Designing a minibinder against Activator of HSP90 ATPase

The target is Activator of HSP90 ATPase from Oceanospirillales, possibly a single domain of it: MKATMIFGAMFLSAISSAEVISQANEGFHIKSSVSVPVSAMQAYHGFIDIGSWWIEDHTWFGKAANLSLDPVAGGCFCEIDGDRQVQHMTVAYVNPGKAVRLTGGLGPLQQMGVSGTLSFQFVGISDTETMIVQEYRVSGYYSEGLDTLAAVVDQVQTAQLLSLQKRFVDES

The starting binder is: MPPYIDPRVPDELAFLIANFLKFLGFKVSEDYEGLRIEPDPDDPDLYTVTFDGAEFEFDSNGVLVKRLR

Computed backbone of the complex, before any changes:
């Protein structure tokens, strides 16, 4: 009797890397990356549709559909719920299919008077594979030191990048 | 567990604190289940916040002062 081996397609949905690059009282630098099974231009277009992948638990008003990102210099990464609204970050640089850079303090970092640069790069490996690299550089004053927040922010932003990755996998 | 938001805590402050906790990676529901916020009896500008086994000190502008545990 021949034993039949069932070849299961093991779907690897995992972060390629994630780490706190550096941290100090006055700021921190985190970096993470994932691979997605689409072209760099497709990865970019999926990224700018931010309400489709941003985790709903990390919204101020409870609905990811209220999020938008206007991909122009000076554009808003905004969340709007009726009369209430928040500008999470401002678009500082866009090169479609290559890079987006945002500035500001994500969520409560802005009320702390803390700011930073959130950058995404879309590195085309092939027409059907792209590495998305996220970097967040944060600086400012916090009485307990910003390094005390670095690991949690890294964890949260890594989860966001995994959510973006999942969008392309589930949709493809 | 039902939330406990001391009556002296403005609704806006509770909202800002909840959003800060979400930013830190906590899952805070719209009804604030499990959230406790009480003024510090020794400092009128500070609030003790408890959620999911963690304890924090926040100021009156909804800014984290420090994590206590």
């Amino acid at each position: 009797m021949k034993a039949t081996m069932i070849f299961g397609a093991m779907f690897l949905s995992a972060i390629s890397s994630a780490e706190v690059i550096s941290q100090a009282n006055e700021g921190f630098h985190i970096k993470s990356s994932v691979s997605v099974p689409v072209s760099a231009m497709q990865a970019y277009h999926g990224f700018i549709d931010i309400g489709s992948w941003w985790i709903e638990d990390h919204t101020w008003f409870g609905k990811a559909a209220n999020l938008s990102l206007d991909p122009v210099a000076g554009g808003c990464f905004c969340e709007i719920d009726g009369d209430r609204q928040v500008q999470h970050m401002t678009v500082a640089y866009v090169n479609p299919g290559k890079a987006v850079r945002l500035t500001g303090g994500l969520g409560p970092l802005q009320q702390m008077g803390v700011s930073g640069t959130l950058s995404f790069q879309f590195v085309g490996i092939s027409d059907t594979e792209t590495m998305i690299v996220q970097e967040y550089r944060v600086s400012g004053y916090y009485s307990e030191g910003l390094d005390t927040l670095a690991a949690v922010v890294d964890q949260v932003q890594t989860a966001q990048l995994l959510s973006l990755q999942k969008r392309f996998v589930d949709e493809s | 567990m039902p939330p406990y938001i001391d009556p002296r805590v403005p609704d806006e402050l509770a909202f800002l604190i909840a959003n800060f906790l979400k930013f830190l990676g906590f899952k805070v529901s719209e009804d604030y289940e499990g959230l406790r916020i009480e003024p510090d009896p020794d400092d009128p500008d500070l609030y003790t916040v408890t959620f999911d086994g963690a304890e924090f000190e926040f100021d009156s502008n909804g800014v984290l002062v420090k994590r206590l545990r």

All structures and changes in binding here are computed, not measured.

Q: In the first trial, is binding preserved, improved or reduced by changing the binder's leucine 24 to histidine and asparagine 61 to histidine?

A: Reduced, by prediction. In the starting binder, Leu24 on the first helix rests against target Val152, while loop residue Asn61 only grazes target Gln111. The variant cannot be placed reliably on the target. A polar ring may suit Val152 poorly, but the replacements are not separated. The start remains the incumbent, the best design so far.

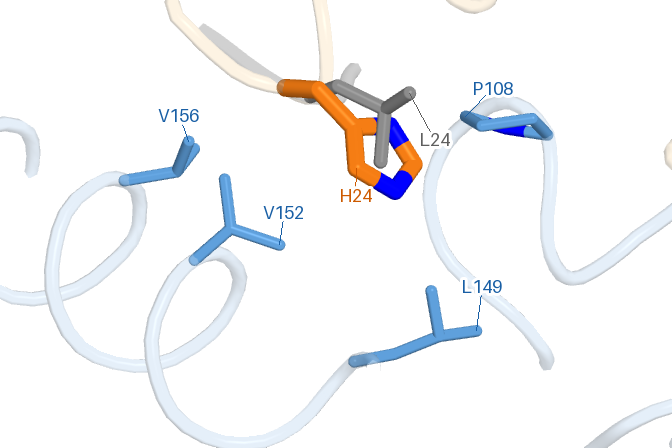
Leucine 24 to histidine near target Pro108, Leu149, Val152 and Val156, with the old side chain gray, the new one orange and target residues blue. In every panel, a dashed line is a polar contact in that particular model; the text goes by what most predictions agree on, which may be fewer bonds.

Q: Is the leucine 16 to asparagine variant a stronger or weaker binder than the incumbent?

A: Neither; it is predicted to be about on par. Leu16, on the binder's first helix, lies against target Trp60, whereas the small, polar asparagine merely brushes target Gln111. That leucine's packing appears dispensable, but the replacement is not kept.

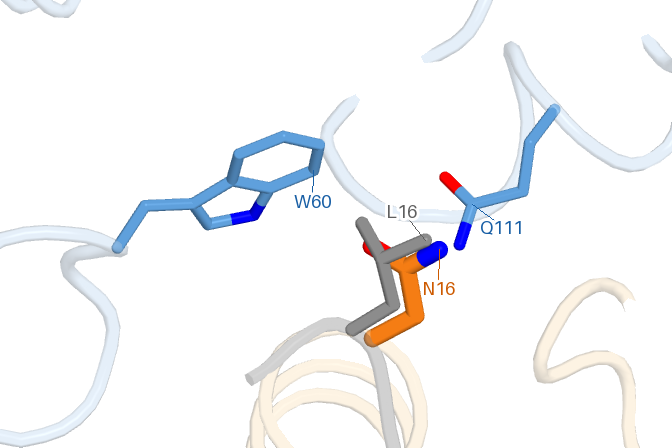
Leucine 16 to asparagine, with target Trp60 and Gln111.

Q: How do leucine 16 to histidine and phenylalanine 23 to tyrosine together compare with the incumbent?

A: They probably outperform it. Binder His16 keeps the contact with target Trp60. Further along the helix, Phe23 met target Leu106, Pro108, Leu109 and Val153; tyrosine trades the leucines for Val152 and Val156. Its hydroxyl-tipped ring may fit this hydrophobic surface better, though either replacement could be responsible. Both are kept, even though binder Lys22 loses its hydrogen bond to the backbone of target Thr59.

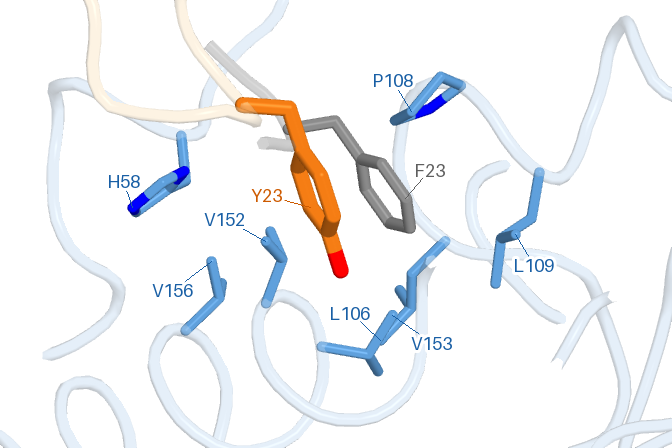
Phenylalanine 23 to tyrosine, with target Leu106, Pro108, Leu109, Val152, Val153 and Val156.

Q: Is glutamate 30 to tryptophan worth making in the binder?

A: Not for binding, where no change is expected. Neither side chain makes lasting contact with the target from this loop position, so the large ring has nothing to bury itself against in this model. The incumbent stands.

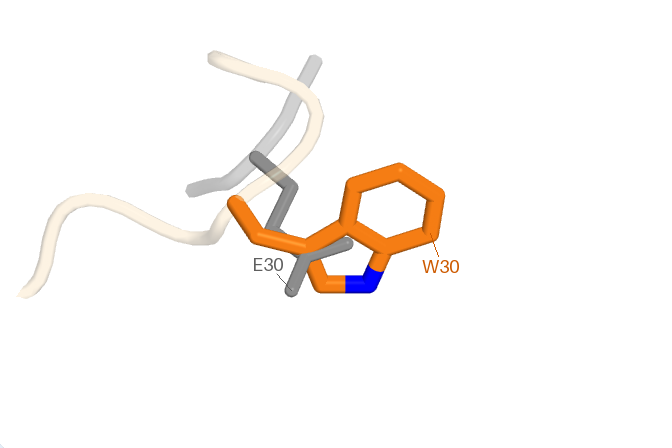
Glutamate 30 to tryptophan, with no target residue near enough to draw.

Q: Does combining phenylalanine 15 to leucine, lysine 22 to arginine, glutamate 30 to tryptophan and asparagine 61 to histidine damage binding?

A: It doesn't; predicted binding improves. Binder Trp30 now lies against the target's loop at Trp60, Phe61 and Gly62. On the binder's helix, Leu15 keeps target Phe61 but gives up Trp60, and Arg22 lightly touches target Asp57 and His58. Binder His61 loses the asparagine's hydrogen bond to the backbone of target Gln111, while binder Gly62 gains a bond to that residue.

The smaller leucine may make room for tryptophan, which achieved nothing alone, but no replacement can be singled out. All four carry forward. Since His61 is tolerated here, His24 becomes the likelier cause of the first trial's loss.

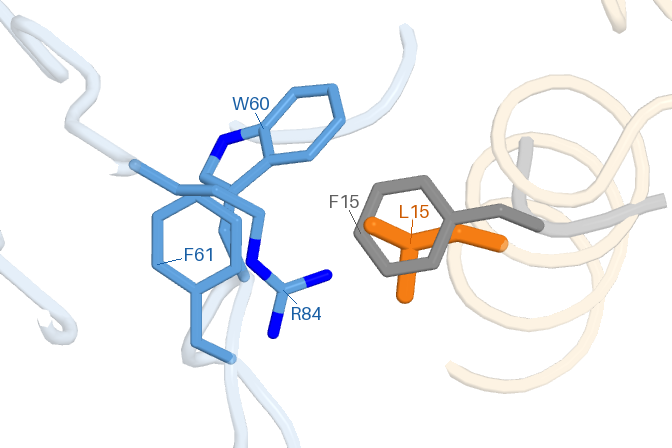
Phenylalanine 15 to leucine, with target Trp60, Phe61 and Arg84.

Q: Is binding preserved, improved or reduced following leucine 15 to phenylalanine, tyrosine 23 to phenylalanine, valine 63 to alanine and valine 65 to alanine?

A: Reduced, according to the prediction. Binder Phe15 adds target Trp60 and Arg84, but Phe23 gives up target Val156 for Leu109. In the binder's loop, Ala63 no longer reaches target Tyr142, and neighbors Gly62 and Leu64 lose their backbone hydrogen bonds to target Gln111 and Tyr142. Position 65, on a strand, stays peripheral. Loosening that loop may contribute to the decline, and nothing is kept.

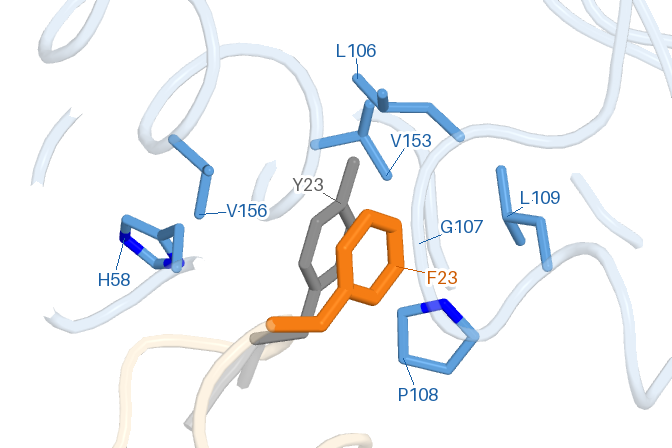
Tyrosine 23 to phenylalanine, with target Pro108, Leu109, Val153 and Val156.

Q: Does asparagine 19 to methionine make a stronger or weaker binder than the incumbent?

A: Stronger, as modelled. Asn19, on the binder's first helix, touched target Trp60 and hydrogen-bonded to its backbone. Methionine gives up the bond but spans Trp60, Gly107 and Pro108. Binder Leu15 also gains target Trp60, and binder His16 now contacts target Gln111 and forms a backbone hydrogen bond with it. A long, flexible, nonpolar side chain seems more valuable between these target patches than the polar bond was. Met19 joins the incumbent.

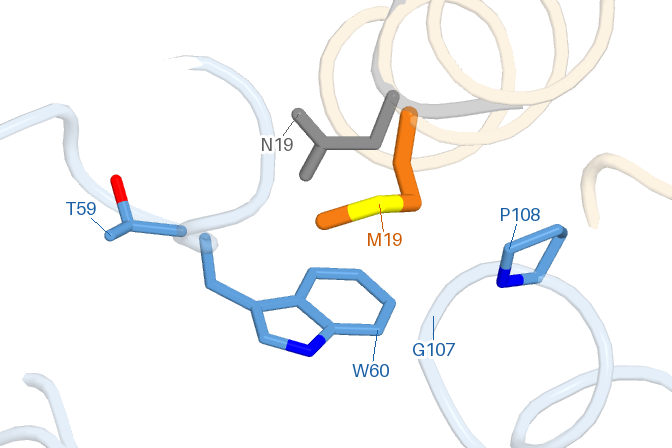
Asparagine 19 to methionine, with target Thr59, Trp60, Gly107 and Pro108.

Q: How does a variant with histidine 16 to leucine, arginine 22 to lysine, tyrosine 23 to phenylalanine and tryptophan 30 to serine compare with the incumbent?

A: It probably underperforms by a wide margin. Binder positions 16 and 22 behave much as before. Phe23, however, loses the tyrosine's contacts with target His58, Leu106 and Gly107, and little Ser30 leaves the target's Trp60 loop. Binder Leu15 and Leu24 also slip off target Phe61 and Val152, respectively. The changes at 23 and 30 are the likeliest causes, and the incumbent stays.

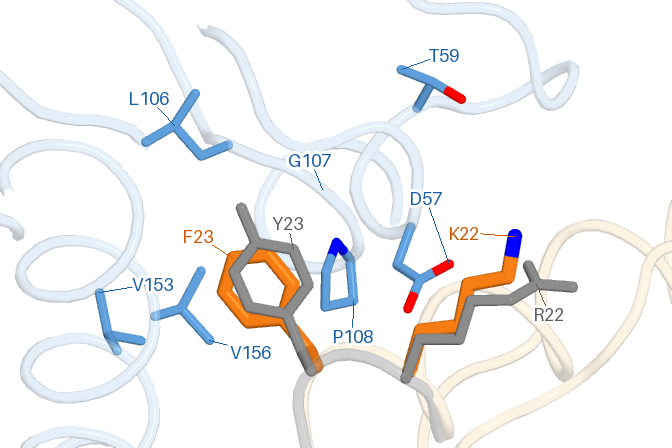
Tyrosine 23 to phenylalanine and arginine 22 to lysine, with target Asp57, Thr59, Leu106, Gly107 and Pro108.

Q: Are glutamate 57 to leucine and valine 65 to alanine worth making in the binder?

A: Not for binding; no change is expected. Both sit on binder strands. Position 57 stays clear of the target, and position 65 only skims target Glu144 with either side chain. Neither replacement is kept.

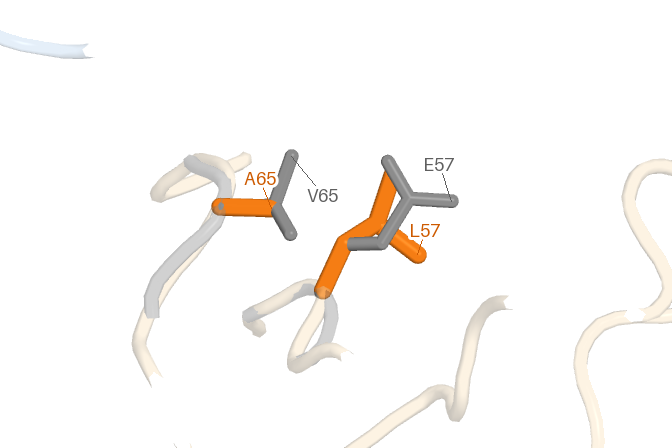
Valine 65 to alanine and glutamate 57 to leucine, with no target residue close enough to show.

Q: Does valine 65 to alanine, on its own, damage binding?

A: It doesn't; predicted binding is stable. The faint contact with target Glu144 persists, and binder Trp30 picks up target Asp57 without evident benefit. This suggests that Ala65 was not behind the sixth trial's decline. The incumbent keeps its valine.

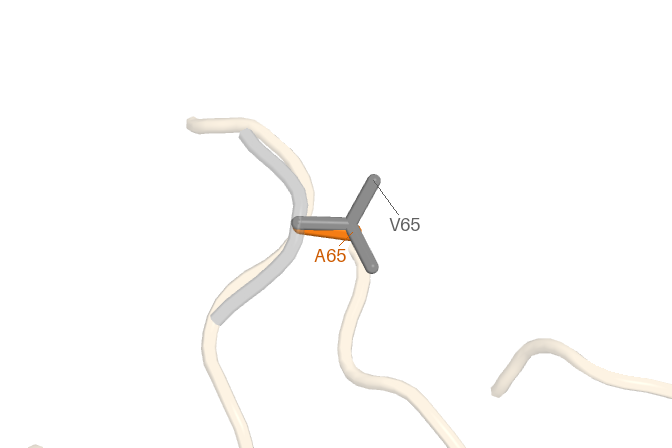
Valine 65 to alanine, with no target residue within drawing range.

Q: Is binding preserved, improved or reduced following leucine 15 to histidine and tryptophan 30 to glutamate?

A: Sharply reduced, the prediction says. Binder His15 gains a hydrogen bond to the backbone of target Trp60 but loses Phe61, and Glu30 makes no lasting contact. Binder Met19 also shifts from target Gly107 and Pro108 toward Thr59. The target's aromatic pair seems to prefer nonpolar cover, and its nearby Glu56 and Asp57 may repel a glutamate. Both replacements are dropped.

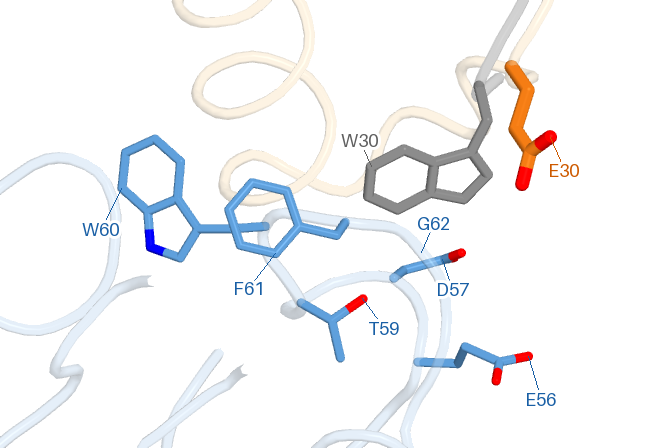
Tryptophan 30 to glutamate, with target Glu56, Asp57, Trp60, Phe61 and Gly62.

Q: With tyrosine 23 to phenylalanine and tryptophan 30 to glutamate, is the binder stronger or weaker than the incumbent?

A: Much weaker, by prediction. Binder Phe23 gains target Leu109 and Val153 but loses His58, Leu106, Gly107 and Val156. Glu30 just grazes target Gly62, and binder Leu15 comes away from target Phe61. The starting residues at 23 and 30 thus fare badly in this setting, though their shares of the loss are unknown. The incumbent is unchanged.

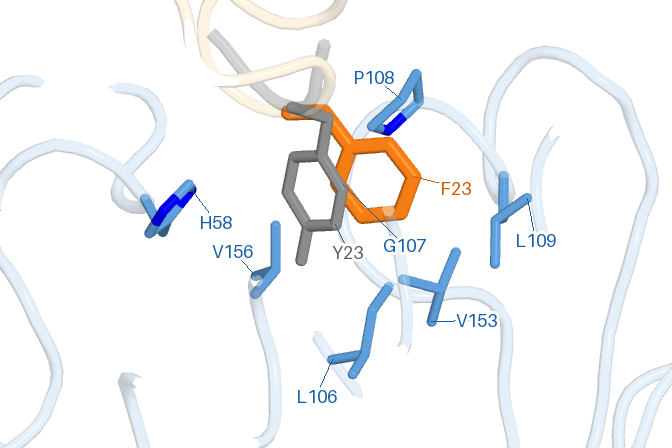
Tyrosine 23 to phenylalanine, with target His58, Leu106, Gly107, Leu109, Val153 and Val156.

Q: How do phenylalanine 20 to tyrosine, tyrosine 23 to leucine, leucine 24 to alanine and valine 65 to lysine affect the binder?

A: The variant probably falls far short of the incumbent. Binder Phe20 had nestled against target Pro108, Met112 and Leu149, beside Tyr23 and Leu24 on the same helix. No dependable bound arrangement emerges, so new contacts cannot be read. Adding a hydroxyl at 20 while shrinking 23 and 24 plausibly spoils the hydrophobic fit. None of the four is kept.

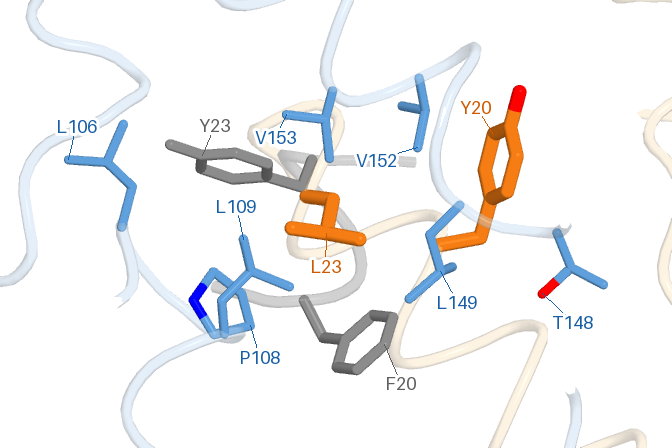
Tyrosine 23 to leucine and phenylalanine 20 to tyrosine, with target Leu106, Pro108, Leu149 and Val152.

Q: Is it worth combining phenylalanine 20 to methionine, tyrosine 23 to phenylalanine, leucine 24 to glutamate and valine 63 to threonine?

A: Probably not; binding is predicted to fall steeply, and again the binder's placement is uncertain. Glu24 would put a charge beside target Val152, Met20 removes an aromatic ring, and Thr63 adds polarity where valine met target Gln111, Met112 and Tyr142. Any of the replacements could contribute, and the incumbent stays.

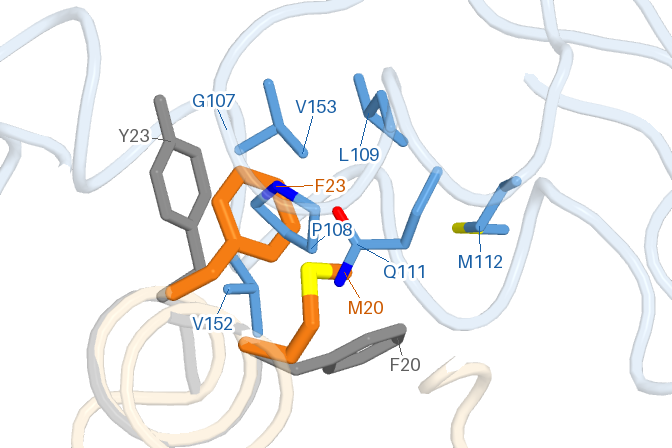
Tyrosine 23 to phenylalanine and phenylalanine 20 to methionine, overlaid on the incumbent's pose, with target Pro108, Met112, Val152 and Val153.

Q: Do phenylalanine 56 to leucine and glutamate 57 to leucine damage binding?

A: They don't; computed binding holds steady. Neither of these binder strand positions engages the target before or after. Binder Leu24 loses its contact with target Val152 at no apparent cost, so that contact alone may not be decisive. The replacements are not adopted.

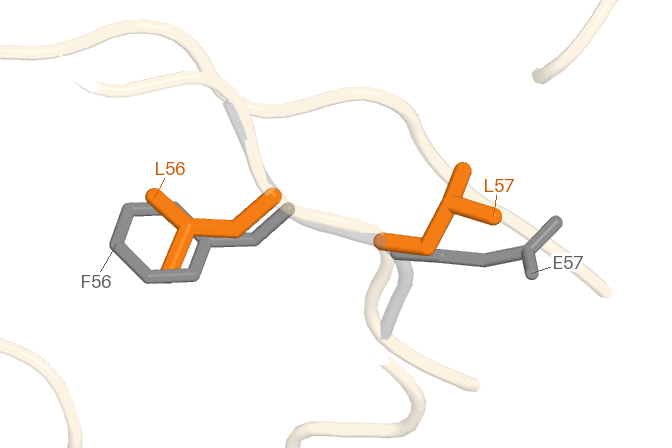
Phenylalanine 56 to leucine and glutamate 57 to leucine, with no target residue near enough to appear.

The best design overall comes from the seventh trial. It carries Leu15, His16, Met19, Arg22, Tyr23, Trp30 and His61, and is predicted to bind far better than the start, with a confidently modelled interface.

Its sequence is: MPPYIDPRVPDELALHIAMFLRYLGFKVSWDYEGLRIEPDPDDPDLYTVTFDGAEFEFDSHGVLVKRLR

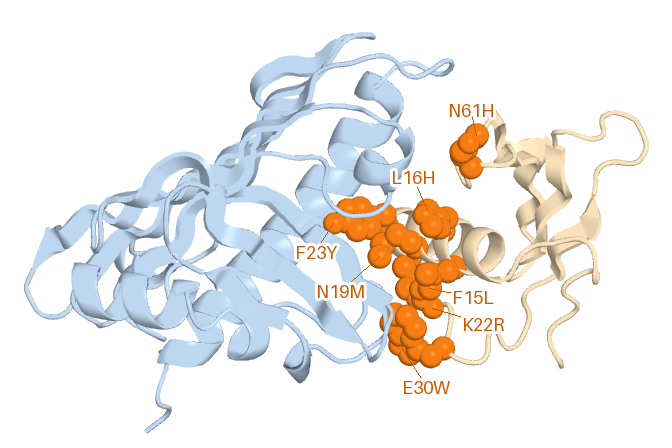
The final complex, with the target pale blue, the binder pale orange and side chains that differ from the start as orange spheres.

The predictions favor a binder that covers the target's Trp60 and Phe61 loop along with the hydrophobic surface around Pro108, Met112, Leu149, Val152 and Val156. A flexible nonpolar residue at binder position 19 bridges the two, and methionine there is the only gain traced to a single replacement. Leucine at 15 with tryptophan at 30 suits the aromatic loop, while phenylalanine at 20, tyrosine at 23 and leucine at 24 suit the hydrophobic surface. Binder His16, Gly62 and Leu64 supply backbone hydrogen bonds with target Gln111 and Tyr142, supported by nonpolar Val63. Binder positions 56, 57 and 65 appear to offer little.

The predictions disfavor small or acidic residues at 30 once the surrounding helix is remodelled, and also giving up tyrosine at 23, shrinking or adding polarity at 24 or 63, and disturbing Phe20. Each of these warnings rests on combined replacements, so the patches are better established than the contribution of any one residue.